The binder covers a helical face of the four-helix bundle copper-binding protein from Bdellovibrio, where a strip of leucine, isoleucine and phenylalanine side chains is bordered by polar and acidic residues. All structures and binding effects described here are computed, and would need testing by experiment.

The target sequence is: MAENYSQSSLNGQHEHETSAMQQCIDNCTECSHLCLQLVPHCLDMGGEHASSEHISILQICSLICETSAKLMTLDSEFHHDLCRLCAEVCKACATDCERLAQGDEMMIDCVEVCRRCAESCERMSAH

The starting design, a 70-residue minibinder, is: MDKYDEEYDEEYEEDKKYQDKLAILQLFQIIILLLRRYKKNPNPGDYKLYKKIIKLIFKVIKKIFKKIKK

This is the structural model for those sequences.
């Protein structure tokens, strides 16, 4: 009984009306964590990867994604405005990571995650 | 039943207000990080983007602050 209730949340009880918001929440959560993990990774790589310019955009992107996910989760009336901002930051972060990736798998993953997050945030900001 | 739903709604709304206030602080932290990045890198190609992002941040802060003051 309780076992079934836990599994039913994965069976898409939110699939029709809120699935776009949940996807955006999941994308922002993933993006926030990955940008944060990239900080020590890029510091270890050194050089331009460890520049204050690059580290700062990772930190900014991580923070705005975290904030956006929390406001969406609580259905704050400000989540549309945060998503618009988050989309712009994620695009800037993806561009910066793409410039520096040079075949690094973790940075390539970050580019893809940031662009997916920006797209979902743009859809949320338009509503 | 209705009593439990009402009490849950009040706690949920209080948590939402708290997170809106924390968002203001987090947005100010983002402004600080953006200004540090701009000052360290005086590349003119990036300042147009920084201005746009900072303007959006202040717009959101103003909206949240106005609602909190009601």
């Amino acid at each position: 009984m309780a076992e079934n209730y836990s599994q039913s949340s994965l069976n898409g009880q939110h699939e029709h009306e809120t699935s776009a918001m949940q996807q955006c929440i999941d994308n922002c959560t993933e993006c926030s964590h990955l940008c944060l993990q990239l900080v020590p990774h890029c510091l270890d790589m050194g050089g331009e990867h460890a520049s204050s310019e690059h580290i700062s955009i990772l930190q900014i992107c991580s923070l705005i994604c975290e904030t956006s996910a929390k406001l969406m989760t609580l259905d704050s009336e400000f989540h549309h405005d945060l998503c618009r901002l988050c989309a712009e930051v994620c695009k800037a972060c993806a561009t910066d990571c793409e410039r520096l990736a040079q075949g690094d798998e973790m940075m390539i993953d970050c580019v893809e995650v940031c662009r997916r997050c920006a797209e979902s945030c743009e859809r949320m900001s338009a509503h | 039943m209705d009593k439990y739903d009402e009490e849950y709604d009040e706690e949920y709304e209080e948590d939402k207000k708290y997170q809106d206030k924390l968002a203001i602080l987090q947005l100010f932290q983002i402004i600080i990080l953006l200004l540090r990045r701009y000052k360290k890198n005086p590349n003119p190609g990036d300042y147009k983007l920084y201005k746009k992002i900072i303007k959006l941040i202040f717009k959101v802060i103003k909206k949240i602050f106005k609602k909190i003051k009601k």

Two binder helices form the interface. The first runs from target Leu74 past Leu63 and Ile60 to Glu53, while the second lies over target Phe78, Leu85 and Glu88. Each variant is made from the working design, the best so far, and compared with it.

Mutating binder Asp46 to Ala likely disfavors complex formation. The aspartate has no stable contact, whereas the alanine touches target Glu53. Binder Arg37, however, loses its packing and backbone hydrogen bond with that glutamate, which may outweigh the gain.

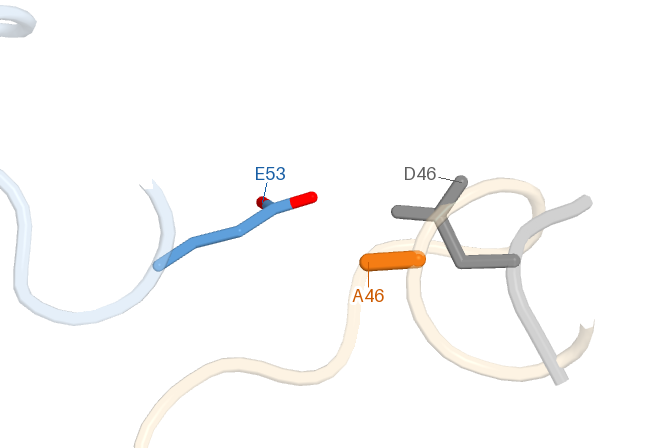
Asp46 to Ala near target Glu53, with the old side chain gray, the new one orange and the target blue. In every panel, a dashed line is a polar contact in that particular model; the text counts only contacts that most of the models share.

With Arg37 to Tyr and Asp46 to Asn, the modelled complex seems more loosely bound. The tyrosine lies against target Ser52, Glu53 and Ser56 and hydrogen bonds to Glu53, while Asn46 stays out of contact. Removing a positive charge beside a glutamate may be costly, but the two mutations are not separated.

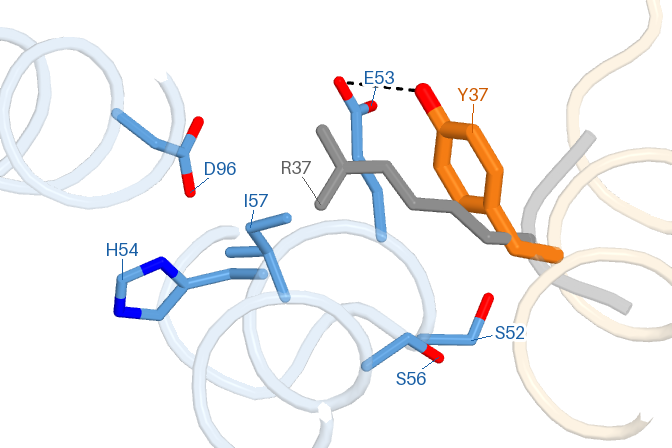
Arg37 to Tyr beside target Ser52, Glu53 and Ser56.

Should Gln29 become Trp and Arg37 become Lys, recognition of the target is predicted to deteriorate. The tryptophan only grazes target Leu63, on which the glutamine rests. The lysine keeps the charge and the contact with target Ser56 but loses Glu53, suggesting that charge alone does not reproduce arginine's interactions.

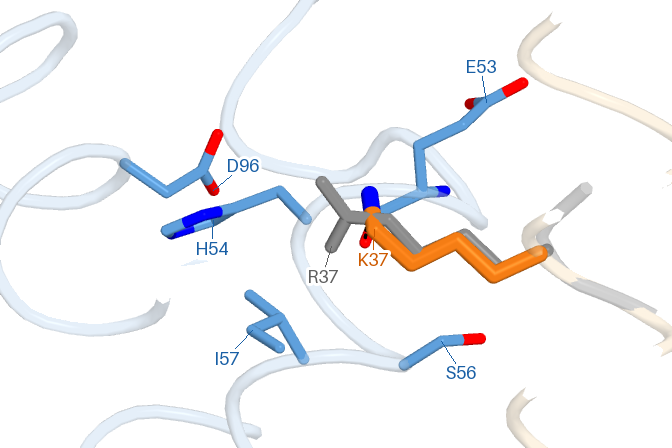
Arg37 to Lys with target Glu53, Ser56 and Ile57.

Between Lys52 to His and the working design, the predicted binding advantage goes to the variant. A salt bridge to target Glu88 gives way to packing against Leu85, and binder Ala23 gains contact with target Leu71. A ring covering hydrophobic surface may be worth more here than an ion pair competing with water. His52 is carried forward.

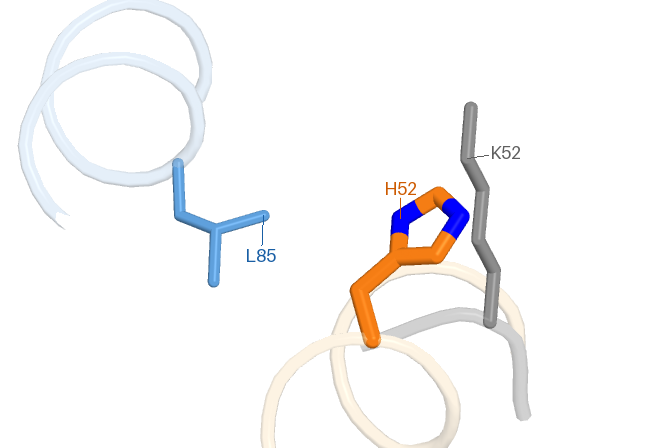
Lys52 to His at target Leu85, with the old binder overlaid on the new pose.

In this new background, Asp46 to Ala makes for a much worse predicted binder. Neither side chain holds a contact, although hydrogen bonds disappear from binder Lys16, Gln26 and Arg37 to target Asp75, Glu66 and Ser56, respectively. The effect appears indirect, as local contacts do not explain it.

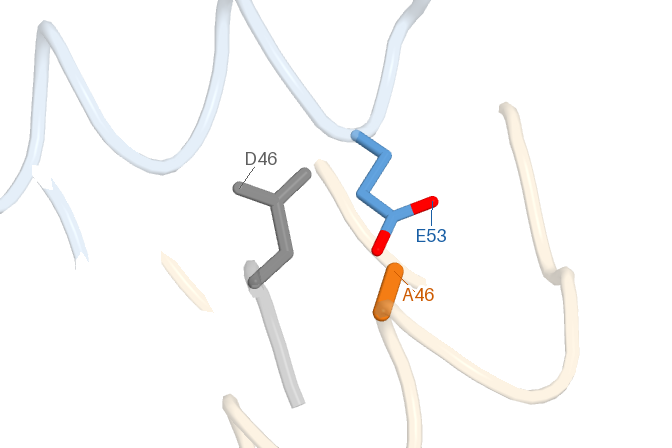
Asp46 to Ala near target Glu53, with the old binder overlaid on the new pose.

When Leu56 is changed to Asn, a large impairment of computed binding follows. The leucine spans target Phe78, Asp81 and Leu82; the asparagine meets only Leu85, and the binder shifts. A polar amide probably pays to shed water in this largely hydrophobic patch and receives little in return.

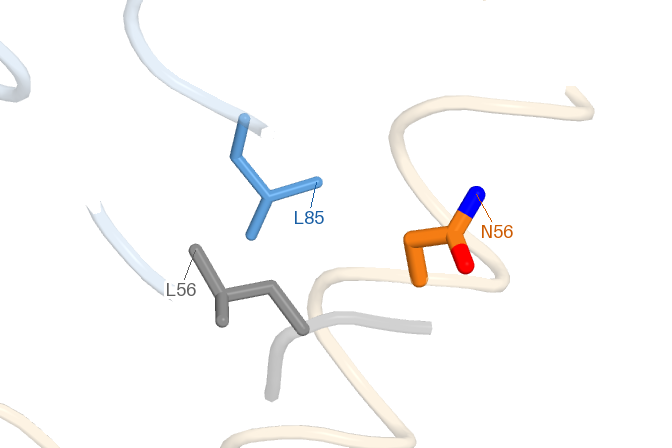
Leu56 to Asn at target Leu85, with the old binder overlaid on the new pose.

Together, Ile53 to Ala and Val60 to Ile likely favor complex formation. Binder position 53 skims target Leu85 before and after, and position 60 stays on target Phe78, while binder His52 gains contact with target Arg84 and a hydrogen bond to Glu88. Redistributing bulk may seat the helix better, though neither mutation can be credited alone. Both join the working design.

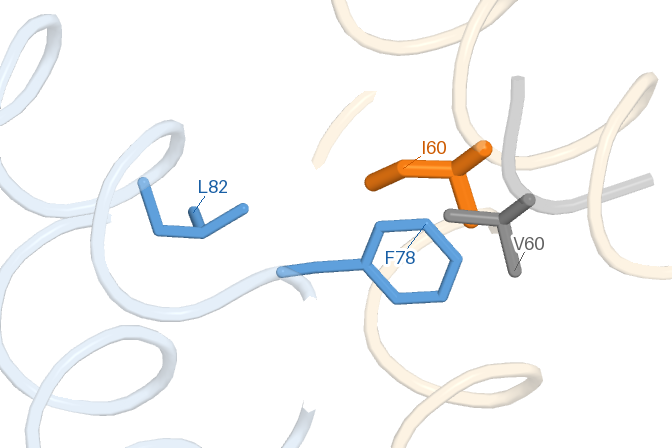
Val60 to Ile beside target Phe78 and Leu82.

With Asp20 to Glu, the modelled complex seems about as tightly bound. The longer acid retains the hydrogen bond to target Ser76 and the contact with Phe78, and also reaches Leu71. Either carboxylate appears adequate, and Asp20 stays.

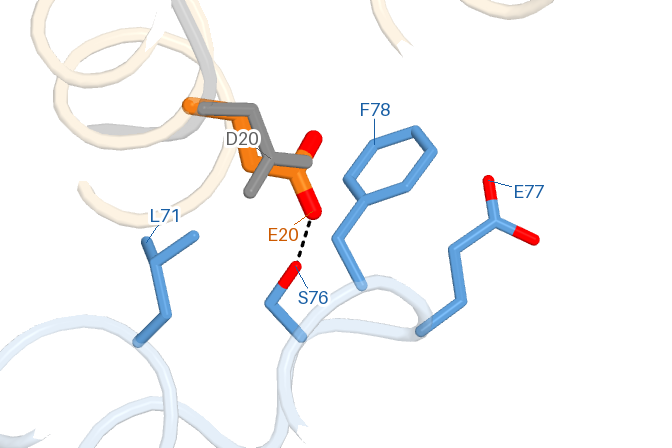
Asp20 to Glu among target Leu71, Ser76 and Phe78.

Should Ile30 become Arg, recognition is expected to deteriorate. The isoleucine sits on target Leu63 and Ile64, whereas the arginine keeps only Leu63 and the binder moves. A long, charged side chain is presumably ill suited to this hydrophobic stretch.

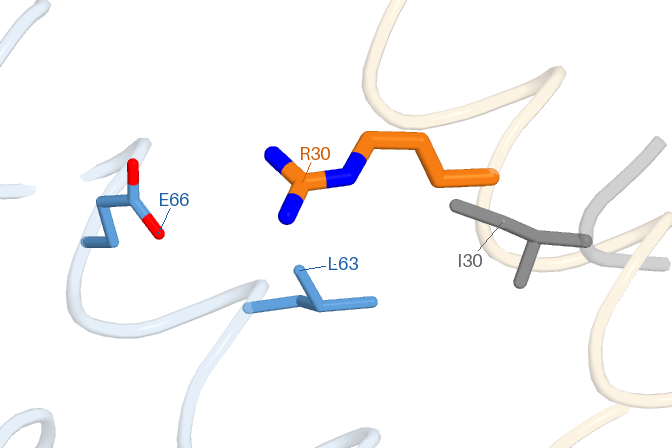
Ile30 to Arg near target Leu63 and Glu66, with the old binder overlaid on the new pose.

Compared with Leu27 to Ala, the working design holds the advantage in predicted binding. The leucine lightly brushes target Ile64, Leu82 and Leu85, while the alanine settles against Leu82 alone. Even a loosely fitting leucine may fill space that a methyl group cannot.

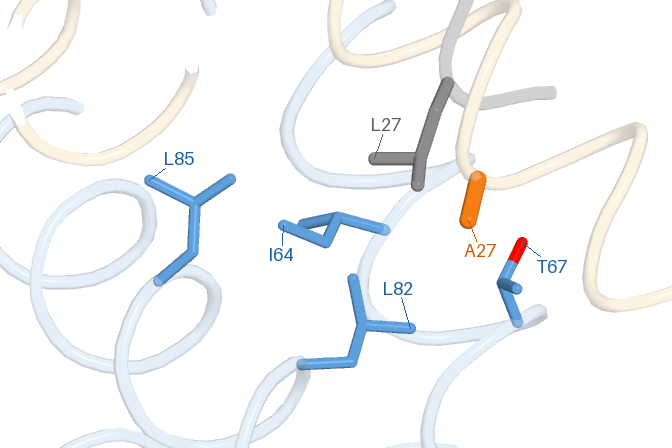
Leu27 to Ala facing target Ile64, Leu82 and Leu85.

Combining Ala23 to Leu with Gly45 to Lys makes for a much worse predicted binder. Position 45 remains out of contact and position 23 remains on target Leu71, but binder Asp20 loses target Ser76 and Phe78, and binder Lys16 loses its hydrogen bond to the target's Asp75 backbone. The larger leucine may push the helix away from this loop.

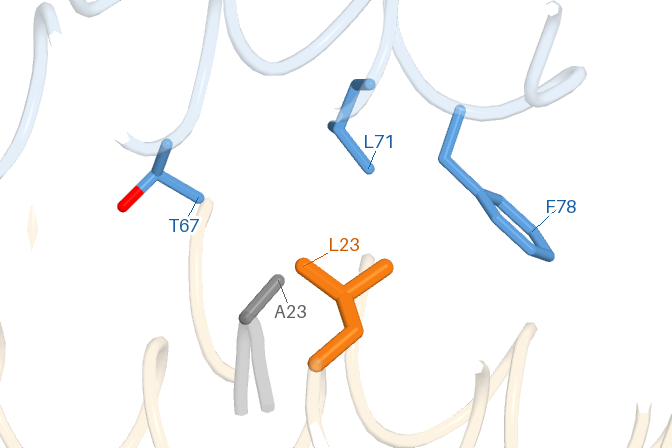
Ala23 to Leu with target Thr67, Leu71 and Phe78.

When the binder instead receives Lys17 to Tyr with Ala23 to Leu, computed binding is greatly impaired. Neither residue at 17 engages the target. Leu23 touches target Phe78 as well as Leu71, yet the same loop hydrogen bonds vanish. The recurrence points to crowding at 23, although that mutation is never tested alone.

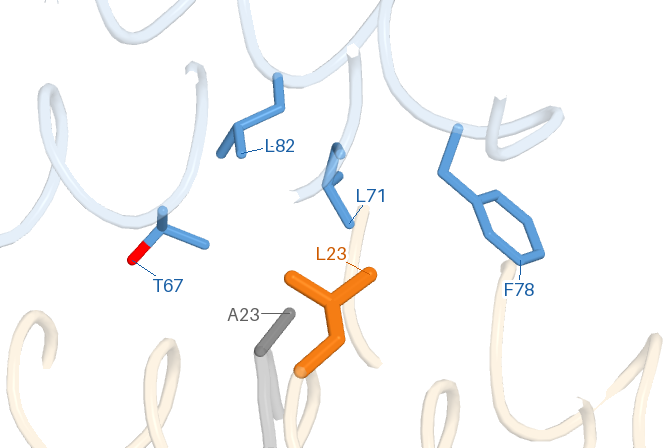
Ala23 to Leu among target Thr67, Leu71, Phe78 and Leu82.

Ala53 to Ser likely leaves complex formation unaffected. Both small side chains make only glancing contact with target Leu85, so the hydroxyl seems to add or cost little. Ala53 is retained.

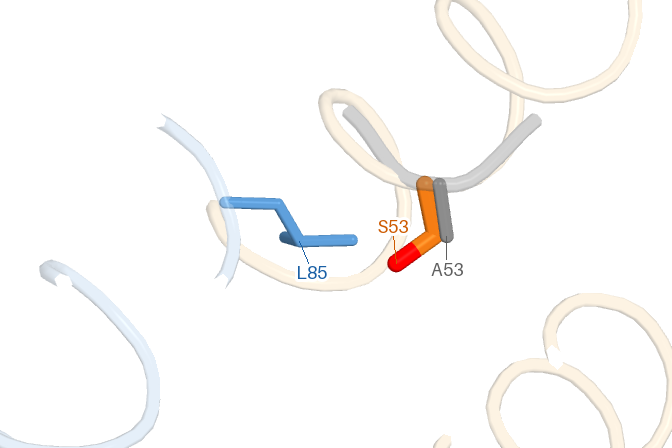
Ala53 to Ser near target Leu85.

With Arg37 to Gln, the modelled complex seems far more loosely bound. The arginine hydrogen bonds to target Ser56 and the Glu53 backbone and lies along Ser56 and Ile57; the glutamine sustains none of this. Binder Lys40 also loses its hydrogen bond to target Ser52. Together with the tyrosine and lysine variants, this suggests a need for arginine's reach and multiple hydrogen bond donors.

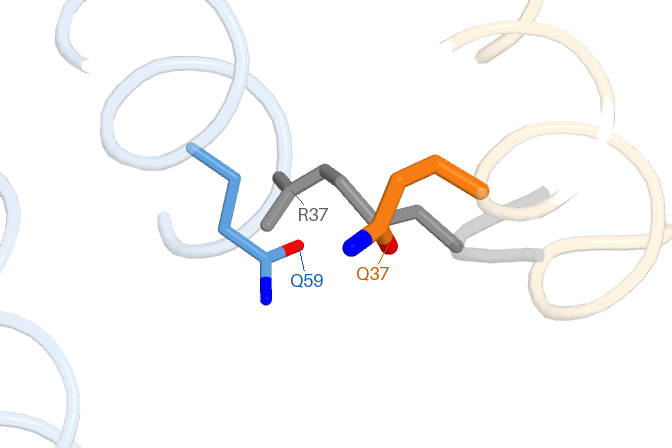
Arg37 to Gln with target Gln59, the old binder overlaid on the new pose.

Should binder Tyr12 become Arg and Ile60 become His, recognition is predicted to deteriorate. The tyrosine covers target Leu74 and hydrogen bonds to its backbone, and the arginine does neither. His60 still meets target Phe78 but is more polar than isoleucine, so either mutation could contribute.

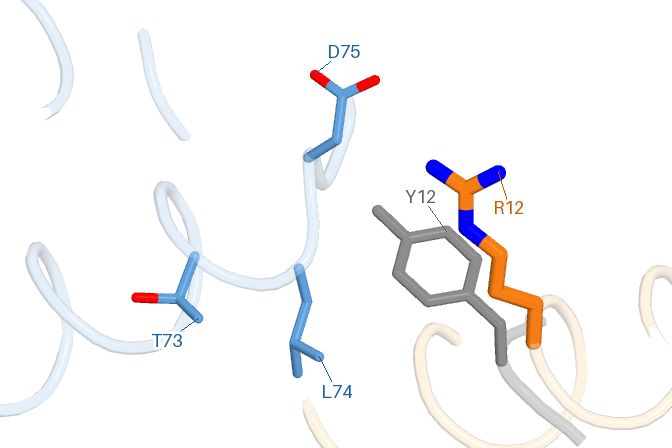
Tyr12 to Arg beside target Thr73, Leu74 and Asp75.

Set against Leu33 to Thr with Leu56 to Met, the working design has the predicted binding advantage. Position 33 trades target Ile60 for Leu63, and position 56 keeps target Leu85 but loses Asp81 and Leu82. Poorer packing at either site could account for the result.

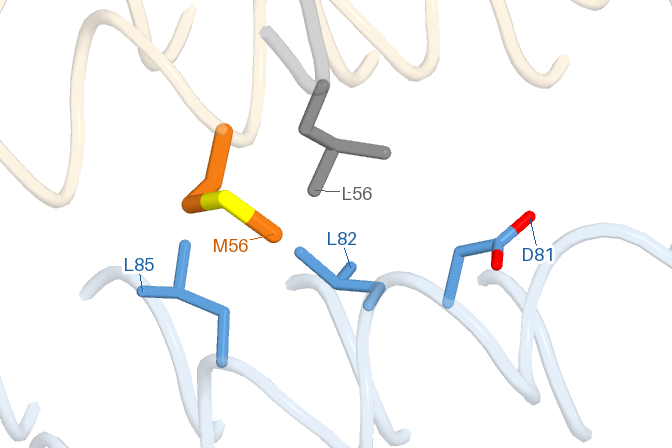
Leu56 to Met facing target Asp81, Leu82 and Leu85.

Lys16 to Ile makes for an essentially unchanged binder in the prediction. The lysine's contacts with target Leu74, Asp75 and Ser76 disappear, including its backbone hydrogen bond. New contacts from binder Tyr18, Gln19 and Leu22 to target Leu74, Ser76 and Lys70 may compensate. Lys16 is kept.

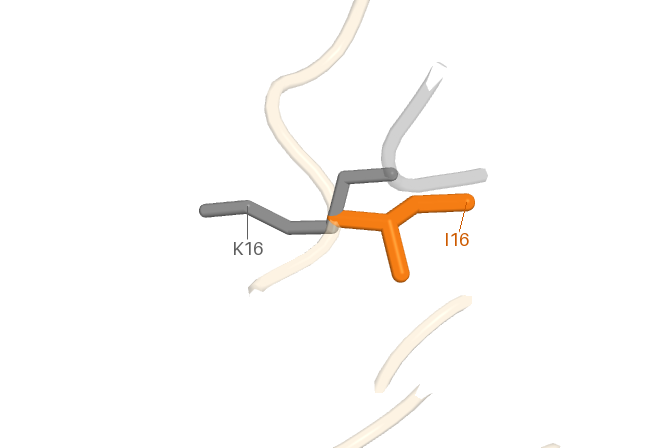
Lys16 to Ile, with the old binder overlaid on the new pose.

The best design overall carries Lys52 to His, Ile53 to Ala and Val60 to Ile. It is predicted to bind far better than the starting design, with a confidently modelled interface.

Its sequence is: MDKYDEEYDEEYEEDKKYQDKLAILQLFQIIILLLRRYKKNPNPGDYKLYKHAIKLIFKIIKKIFKKIKK

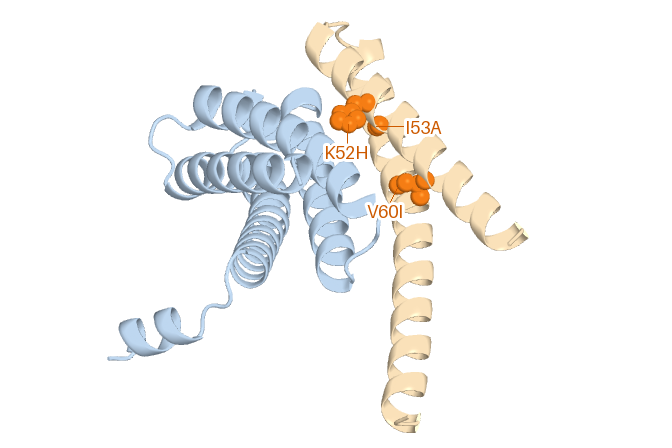
The final complex, with the target pale blue, the binder pale orange and the side chains that differ from the start as orange spheres.

Against this target, the predictions favor a closely fitted hydrophobic center with polar anchors at its edges. Binder Leu27, Ile30, Leu33 and Leu34 supply aliphatic surface around target Ile60, Leu63 and Ile64, while binder Leu56 and Ile60 cover target Phe78, Leu82 and Leu85. Histidine is preferred to lysine at binder position 52, and a small residue suffices at 53. At one end, binder Arg37 reaches target Glu53 and Ser56. At the other, binder Tyr12 and either acid at 20 hold target Leu74 and Ser76, while binder Lys16 appears replaceable.

The predictions disfavor arginine at binder position 30, a polar amide at 56, shortening Leu27, replacing Arg37 and, probably, added bulk at 23. They also favor keeping binder Asp46, which shows that a residue without a stable target contact is not necessarily free to change.